The starting design was an 86-residue minibinder that laid its second and third helices against a largely helical face of its target, a STAS domain-containing protein from Bacillales. All the structures and outcomes described here were computed from predictions of the interface, and none was measured.

Target sequence: MNLAEEVKELKEKIIVYEQLIEELSAPIIPSIVPDTILVPVTGALSVGRFMHIQNKLVQRIADNTVYTVIFDFTDISALAVEENMGYELLSEKINELVSVLKLMGTETLFVGFSPAFAQNLVLSNVGKFDQFRAFTNFREGLQYLLEQKGLEIIRKK

Starting binder sequence: SPKDLEELKKEFNKKFEKRKKDFRKFVEKYVSDDEEELEAVKKLEKAMELAAQSFLKIEDAEMFSRFMDKFLDEFFKNLEKIVKNL

Computed backbone of the complex, before any changes:
């Protein structure tokens, strides 16, 4: 094997490892709330990453009944968005993801939005069929979801 | 991947294209010439293509075969429901 062929093989391995890392960095977590999964979003946002998240979710929903996905954006700062994708592109990718999941019969909730982050996404949101629910923290999102499902949390004695 | 997966993806694409043609006829019947409704349909068609691309990424032939028709049926049922509520 010559050097050029060896370099090509190493580049191919790097691509495979990068894809594996992306899969591991956006895990799908089952929830105690019925037919609901949690997807924590960590690290840098990119178009490629939204595509990986979408592909994982389509496969998971095809395999199981999932009525609700909660995306947790707590780790994503408003500044990081401005420095990387920008709010217009981010809003576009979020709306595309929401629309794909809605067509699969799955509702989406977003939690962990700072007020500024949420305001910027709302201002960038277009089209009423792409509407989504966003909450500043997980507790508010969970309360909304429990109410929608006719569930409540009660303290025992 | 096995030959069966390649054949399943071809079958999916054929069915998807037929369903898209039926959906376009549905849109012509139920959606007005209102610019807001037409723009909403355009975005919905883009989401339709993205969802199909994601389904085609499934590499497990048994999973693909088991869920292909369910995906297409639920998908276009939801699509028509959304269009009726524009």
């Amino acid at each position: 094997m010559n050097l050029a062929e060896e370099v090509k093989e190493l580049k191919e391995k790097i691509i495979v490892y990068e894809q594996l890392i992306e899969e591991l960095s956006a895990p799908i977590i089952p929830s105690i709330v019925p037919d609901t999964i949690l997807v924590p979003v960590t690290g840098a946002l990119s178009v490629g990453r939204f595509m990986h998240i979408q592909n994982k979710l389509v496969q998971r929903i095809a395999d199981n009944t999932v009525y609700t996905v909660i995306f947790d954006f707590t780790d994503i700062s408003a500044l990081a968005v401005e420095e990387n994708m920008g709010y217009e592109l981010l809003s576009e990718k979020i709306n595309e993801l929401v629309s794909v999941l809605k067509l699969m019969g799955t509702e989406t909730l977003f939690v962990g939005f700072s007020p500024a982050f949420a305001q910027n996404l709302v201002l960038s949101n277009v089209g009423k069929f792409d509407q989504f629910r966003a909450f500043t923290n997980f507790r508010e999102g969970l309360q909304y979801l429990l109410e929608q499902k006719g569930l409540e949390i009660i303290r025992k004695k | 991947s096995p030959k069966d997966l390649e054949e399943l993806k071809k079958e999916f694409n054929k069915k998807f294209e037929k369903r898209k043609k039926d959906f376009r006829k549905f849109v012509e019947k139920y959606v007005s010439d209102d610019e807001e409704e037409l723009e909403a349909v355009k975005k919905l068609e883009k989401a339709m293509e993205l969802a199909a691309q994601s389904f085609l990424k499934i590499e497990d032939a048994e999973m693909f075969s088991r869920f292909m028709d369910k995906f297409l049926d639920e998908f276009f049922k939801n699509l028509e429901k959304i269009v009726k509520n524009l």

Along binder helix 2, L44, A47, L50 and A51 rested against the target's F129, S99, E96 and V100, respectively. On the same helix, K46 formed salt bridges with target E92 and E96, and S54 made hydrogen bonds to target Q54 and N55. Helix 3 presented a mostly nonpolar stripe. Its M63 and F67 covered the target's Q59, A62 and D63, while F71, F75, N78, L79 and I82 gathered around the target's K102, L103 and M104. Each variant was compared with the reference, meaning the best design up to that point, which at first was this starting design.

The first swap, I82E near the end of helix 3, made the design more likely to bind, by the model. The isoleucine had leaned on target K102 without offering anything to its positive charge. Glutamate preserved the contact and added a salt bridge, which probably accounted for the gain. This variant became the reference.

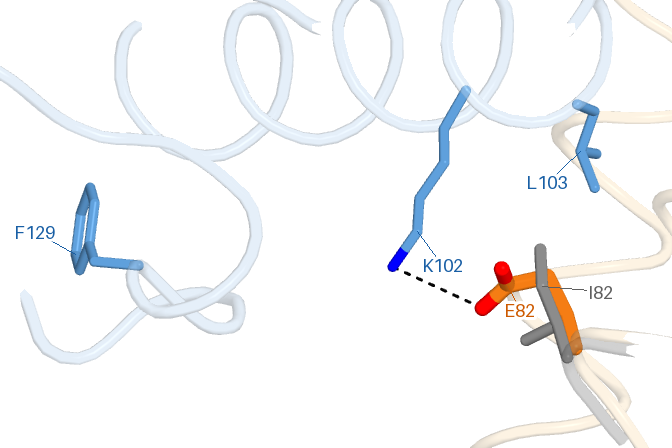
The I82E swap beside target K102, L103 and F129, with the old side chain in gray, the new one in orange and target residues in blue. Throughout, dashed lines are the polar contacts of just the one model drawn; some don't hold up in repeat predictions, and the text doesn't count them.

F75M, further back on helix 3, also raised the predicted likelihood of binding. The phenylalanine had pressed against target L103, which the methionine only grazed. Elsewhere, binder F55 gained contact with target A62, and binder K57 eased away from target N55. A flexible side chain may have let the helices settle better than a rigid ring did, though the local contacts alone did not explain the gain. M75 was carried forward with E82.

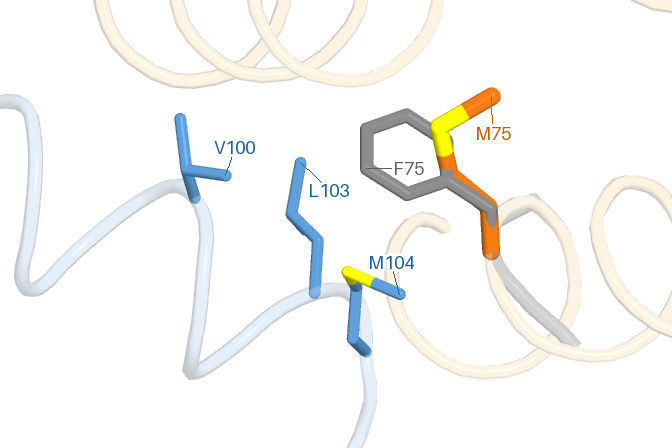
Binder position 75 in the F75M swap, with target V100, L103 and M104.

With M63Q in helix 3, the model found binding about as likely as before. Methionine had lain across target Q59 and D63, whereas glutamine made a hydrogen bond to the backbone of Q59, and binder K57 returned to target N55. The exchange of packing for a polar contact appeared to be an even one, and the reference kept M63.

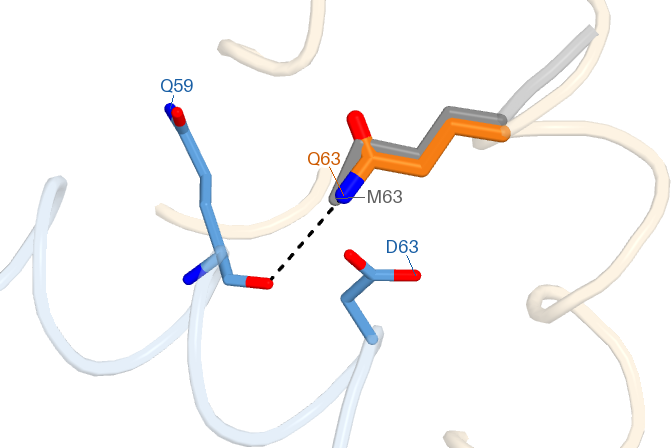
The M63Q swap next to target Q59 and D63.

E36V, in helix 2, left the modelled chance of binding essentially unchanged. Neither glutamate nor valine had a lasting contact with the target, so the loss of a charge here presumably had little bearing on the interface. The swap was not retained.

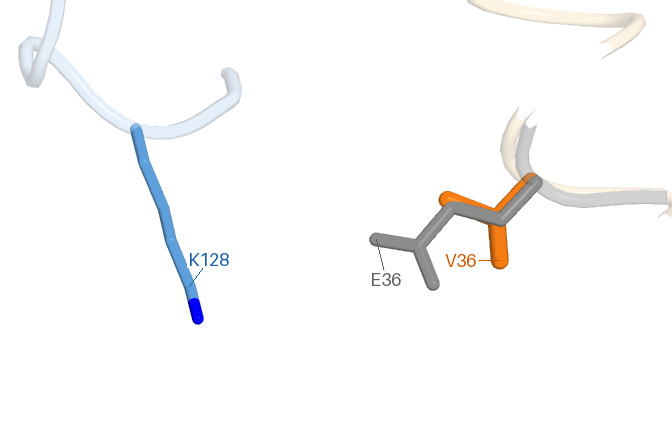
The E36V swap, shown with target K128.

At the end of helix 2, K57A gave a variant that was predicted to be about as likely to bind as the reference. The lysine only brushed target N55 and Q59, and alanine did the same. The long, charged side chain therefore seemed to contribute little, but removing it brought no advantage and K57 stayed.

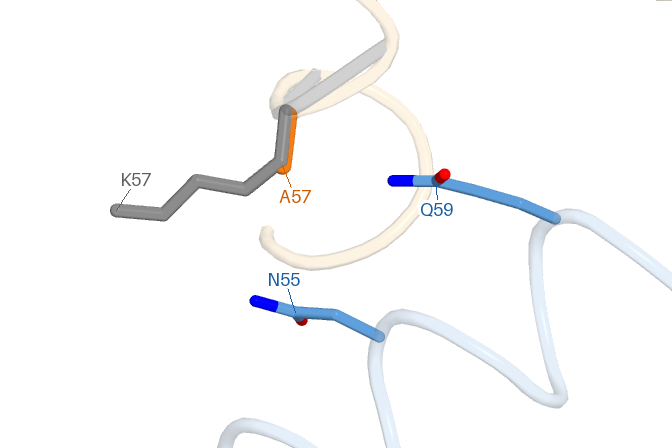
The K57A swap opposite target N55 and Q59.

S54T added a methyl group on helix 2, and by the model the design became far less likely to bind. Serine had hydrogen bonded to both Q54 and N55 of the target while fitting against N55 and V58. Threonine held the bond to Q54 and touched Q54 and V58, but lost its hold on N55. Further away, binder A47 parted from target V100 and binder E74 met target M104. These shifts suggested a site too snug to take a branched side chain without displacing the helix. The reference kept its serine.

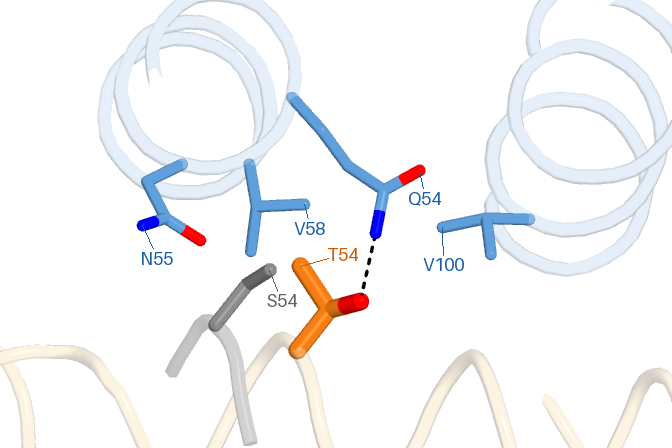
The S54T swap among target Q54, N55, V58 and V100.

After L50K, also in helix 2, predicted binding was far less likely. Leucine had nestled against target E96 and V100, but with lysine the model could not place the binder reliably, so no new contacts could be read. Although E96 might seem an inviting partner for a positive charge, the likelier reading was that this position needed a nonpolar group beside V100, where stripping water from a lysine would be costly. The variant was set aside.

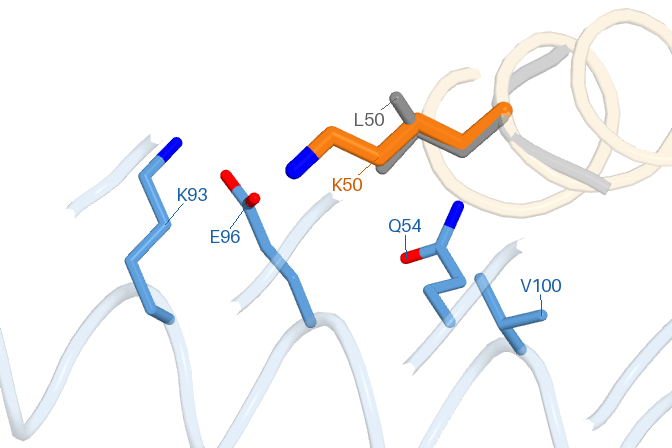
The L50K variant laid onto the reference pose, with target Q54, K93, E96 and V100.

K46R, one turn earlier on the helix, made no appreciable difference to the computed likelihood of binding. Arginine reproduced the lysine's salt bridge with target E96, and binder K57 again reached target N55. Either positive side chain apparently served this acidic patch, and the lysine remained.

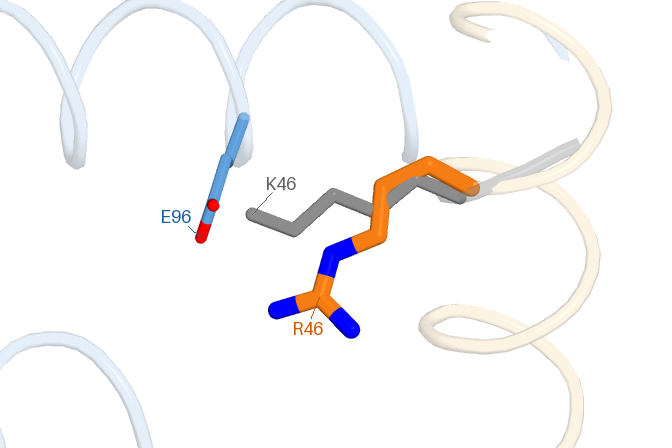
The K46R swap facing target E96.

The helix 2 variant S54V was far less likely to bind, according to the model. No trustworthy arrangement of the complex emerged. Valine has roughly the shape of threonine but lacks a hydroxyl, so its side chain could not replace serine's hydrogen bonds to target Q54 and N55. Read alongside S54T, the result implied that both small size and hydrogen bonding mattered here. Binder S54 was left in place.

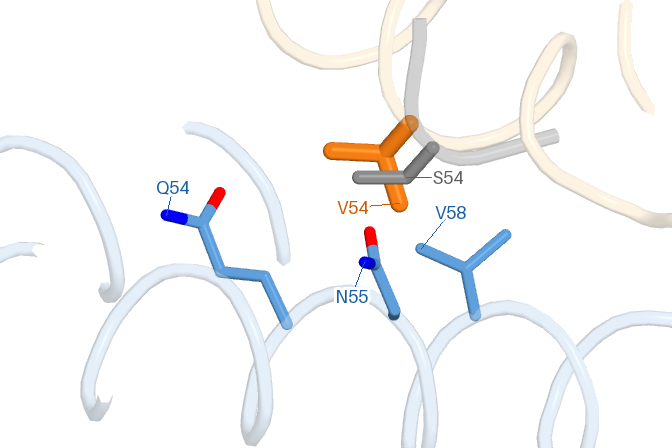
The S54V swap with target Q54, N55 and V58.

K57T, at the tip of helix 2, sharply lowered the predicted likelihood of binding. The lysine had made only glancing contact with target N55 and Q59, yet the threonine variant had no dependable pose. Loss of the lysine could hardly be the cause, since alanine had been tolerated. Threonine branches close to the backbone and suits helices less well, so it may have disturbed the helix end, but the contacts did not establish this. The swap was dropped.

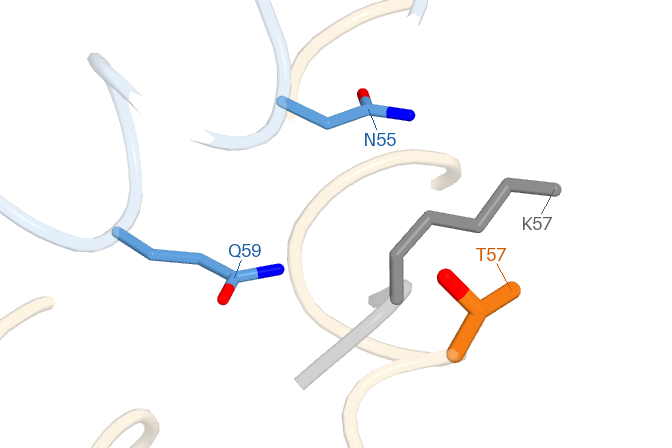
The K57T variant superimposed on the reference pose, near target N55 and Q59.

Reversing the charge on helix 3 with E82K made the design less likely to bind in the model. The salt bridge to target K102 gave way to a close approach between positive charges, and binder F55 lost its contact with target A62. The order at this position, with glutamate ahead of both isoleucine and lysine, was consistent with a preference for a charge opposite to that of K102. E82 stayed in the reference.

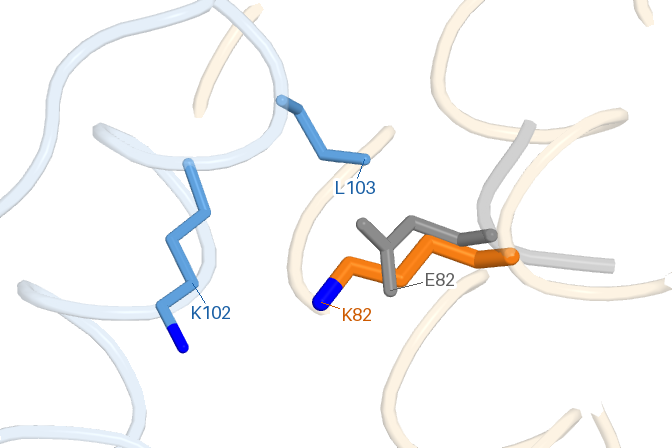
The E82K swap beside target K102 and L103.

The model rated E74M, in helix 3, about as likely to bind as the reference. Glutamate had scarcely reached target L103 and M104, whereas methionine settled against M104. The added nonpolar contact brought no evident benefit, perhaps because it lay at the rim of the interface, and the swap was not adopted.

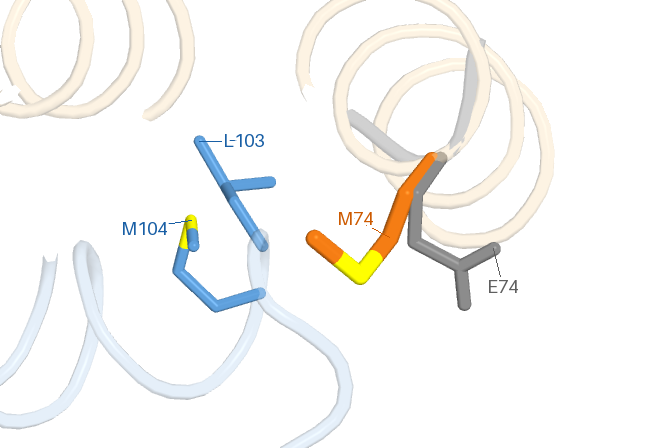
The E74M swap alongside target L103 and M104.

A47F put an aromatic ring on helix 2 and left the design far less likely to bind, by the model. In the reference, alanine was tucked against target S99, V100 and L103. Phenylalanine still touched S99 but met E96 and F129 in place of V100 and L103. Binder E82 also lost its packing against target K102, although binder K57 regained target N55. The ring was probably too large for the space the methyl group had filled, and it seemed to disturb the fit of helix 3 as well. Alanine was retained.

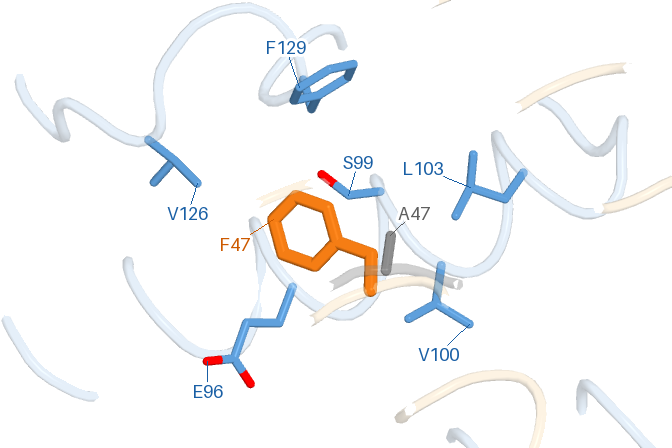
The A47F swap amid target E96, S99, V100, L103, V126 and F129.

With L50F in helix 2, binding was predicted to be less likely. Phenylalanine kept the leucine's contact with target E96 but gave up V100, and renewed contact between binder K57 and target N55 did not make up the difference. The setback was smaller than with lysine, which suggested that nonpolar character met part of this site's needs and that leucine's shape supplied the rest. L50 remained.

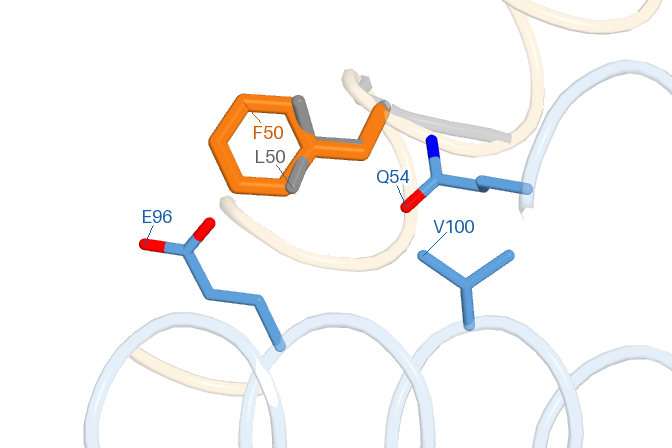
The L50F swap with target Q54, E96 and V100.

F71V shortened a side chain in helix 3, and the model judged the variant more likely to bind. Phenylalanine had rested on target M104, while the smaller valine touched both M104 and A62. Its neighbours gained as well: binder K70 hydrogen bonded to the backbone of target D63 and lay against N64, and binder E74 closed onto target M104. Removing the ring plausibly let this stretch of helix sit nearer the target. The variant, now carrying V71, M75 and E82, became the reference.

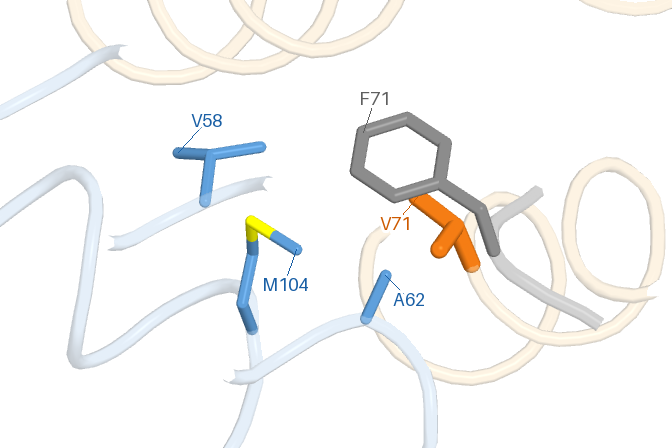
The F71V swap near target V58, A62 and M104.

F67Y, a turn earlier in helix 3, left the predicted likelihood of binding about where it was. Tyrosine covered target A62 and D63 just as phenylalanine had, although binder K70 lost its hydrogen bond to the backbone of D63. The ring appeared to do the work in both cases, with the hydroxyl offering no net gain, so F67 was kept.

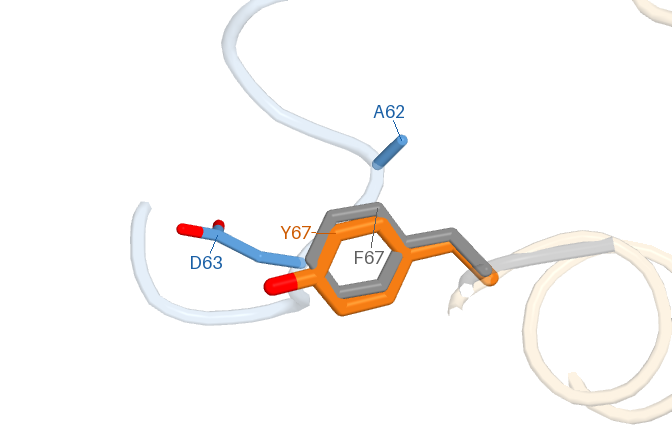
The F67Y swap against target A62 and D63.

The best design overall combined I82E, F75M and F71V. By the model it was far more likely to bind than the starting design, and its interface was predicted with confidence.

Final binder sequence: SPKDLEELKKEFNKKFEKRKKDFRKFVEKYVSDDEEELEAVKKLEKAMELAAQSFLKIEDAEMFSRFMDKVLDEMFKNLEKEVKNL

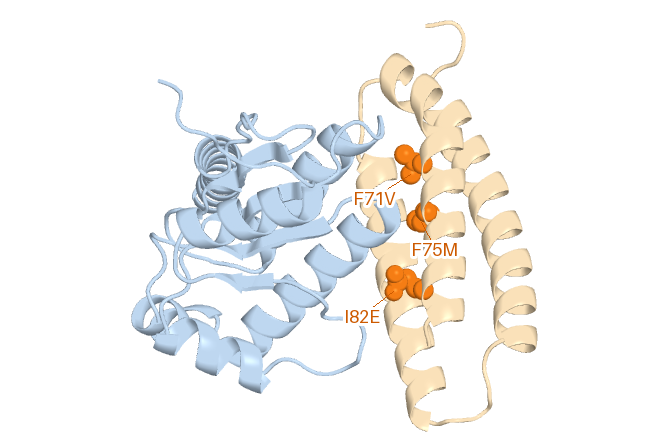
The whole final complex, with the target in pale blue, the binder in pale orange and the side chains that differ from the start as orange spheres.

Against this target, the predictions favored a closely fitted helix 2. It called for a small residue at binder position 47 against target S99, leucine at 50 against target E96 and V100, and serine at 54 to hydrogen bond with target Q54 and N55. Complementary charges flanked this core, with lysine or arginine at binder position 46 facing target E96 and glutamate at 82 facing target K102. On helix 3, the predictions preferred valine at 71 and methionine at 75 to phenylalanine over the target's L103 and M104, while either phenylalanine or tyrosine suited 67. Binder positions 36, 63 and 74 tolerated the swaps tried. The changes to avoid, by the model, were a bulky ring at 47, lysine or phenylalanine at 50, branching at 54, threonine at 57 and a positive charge at 82.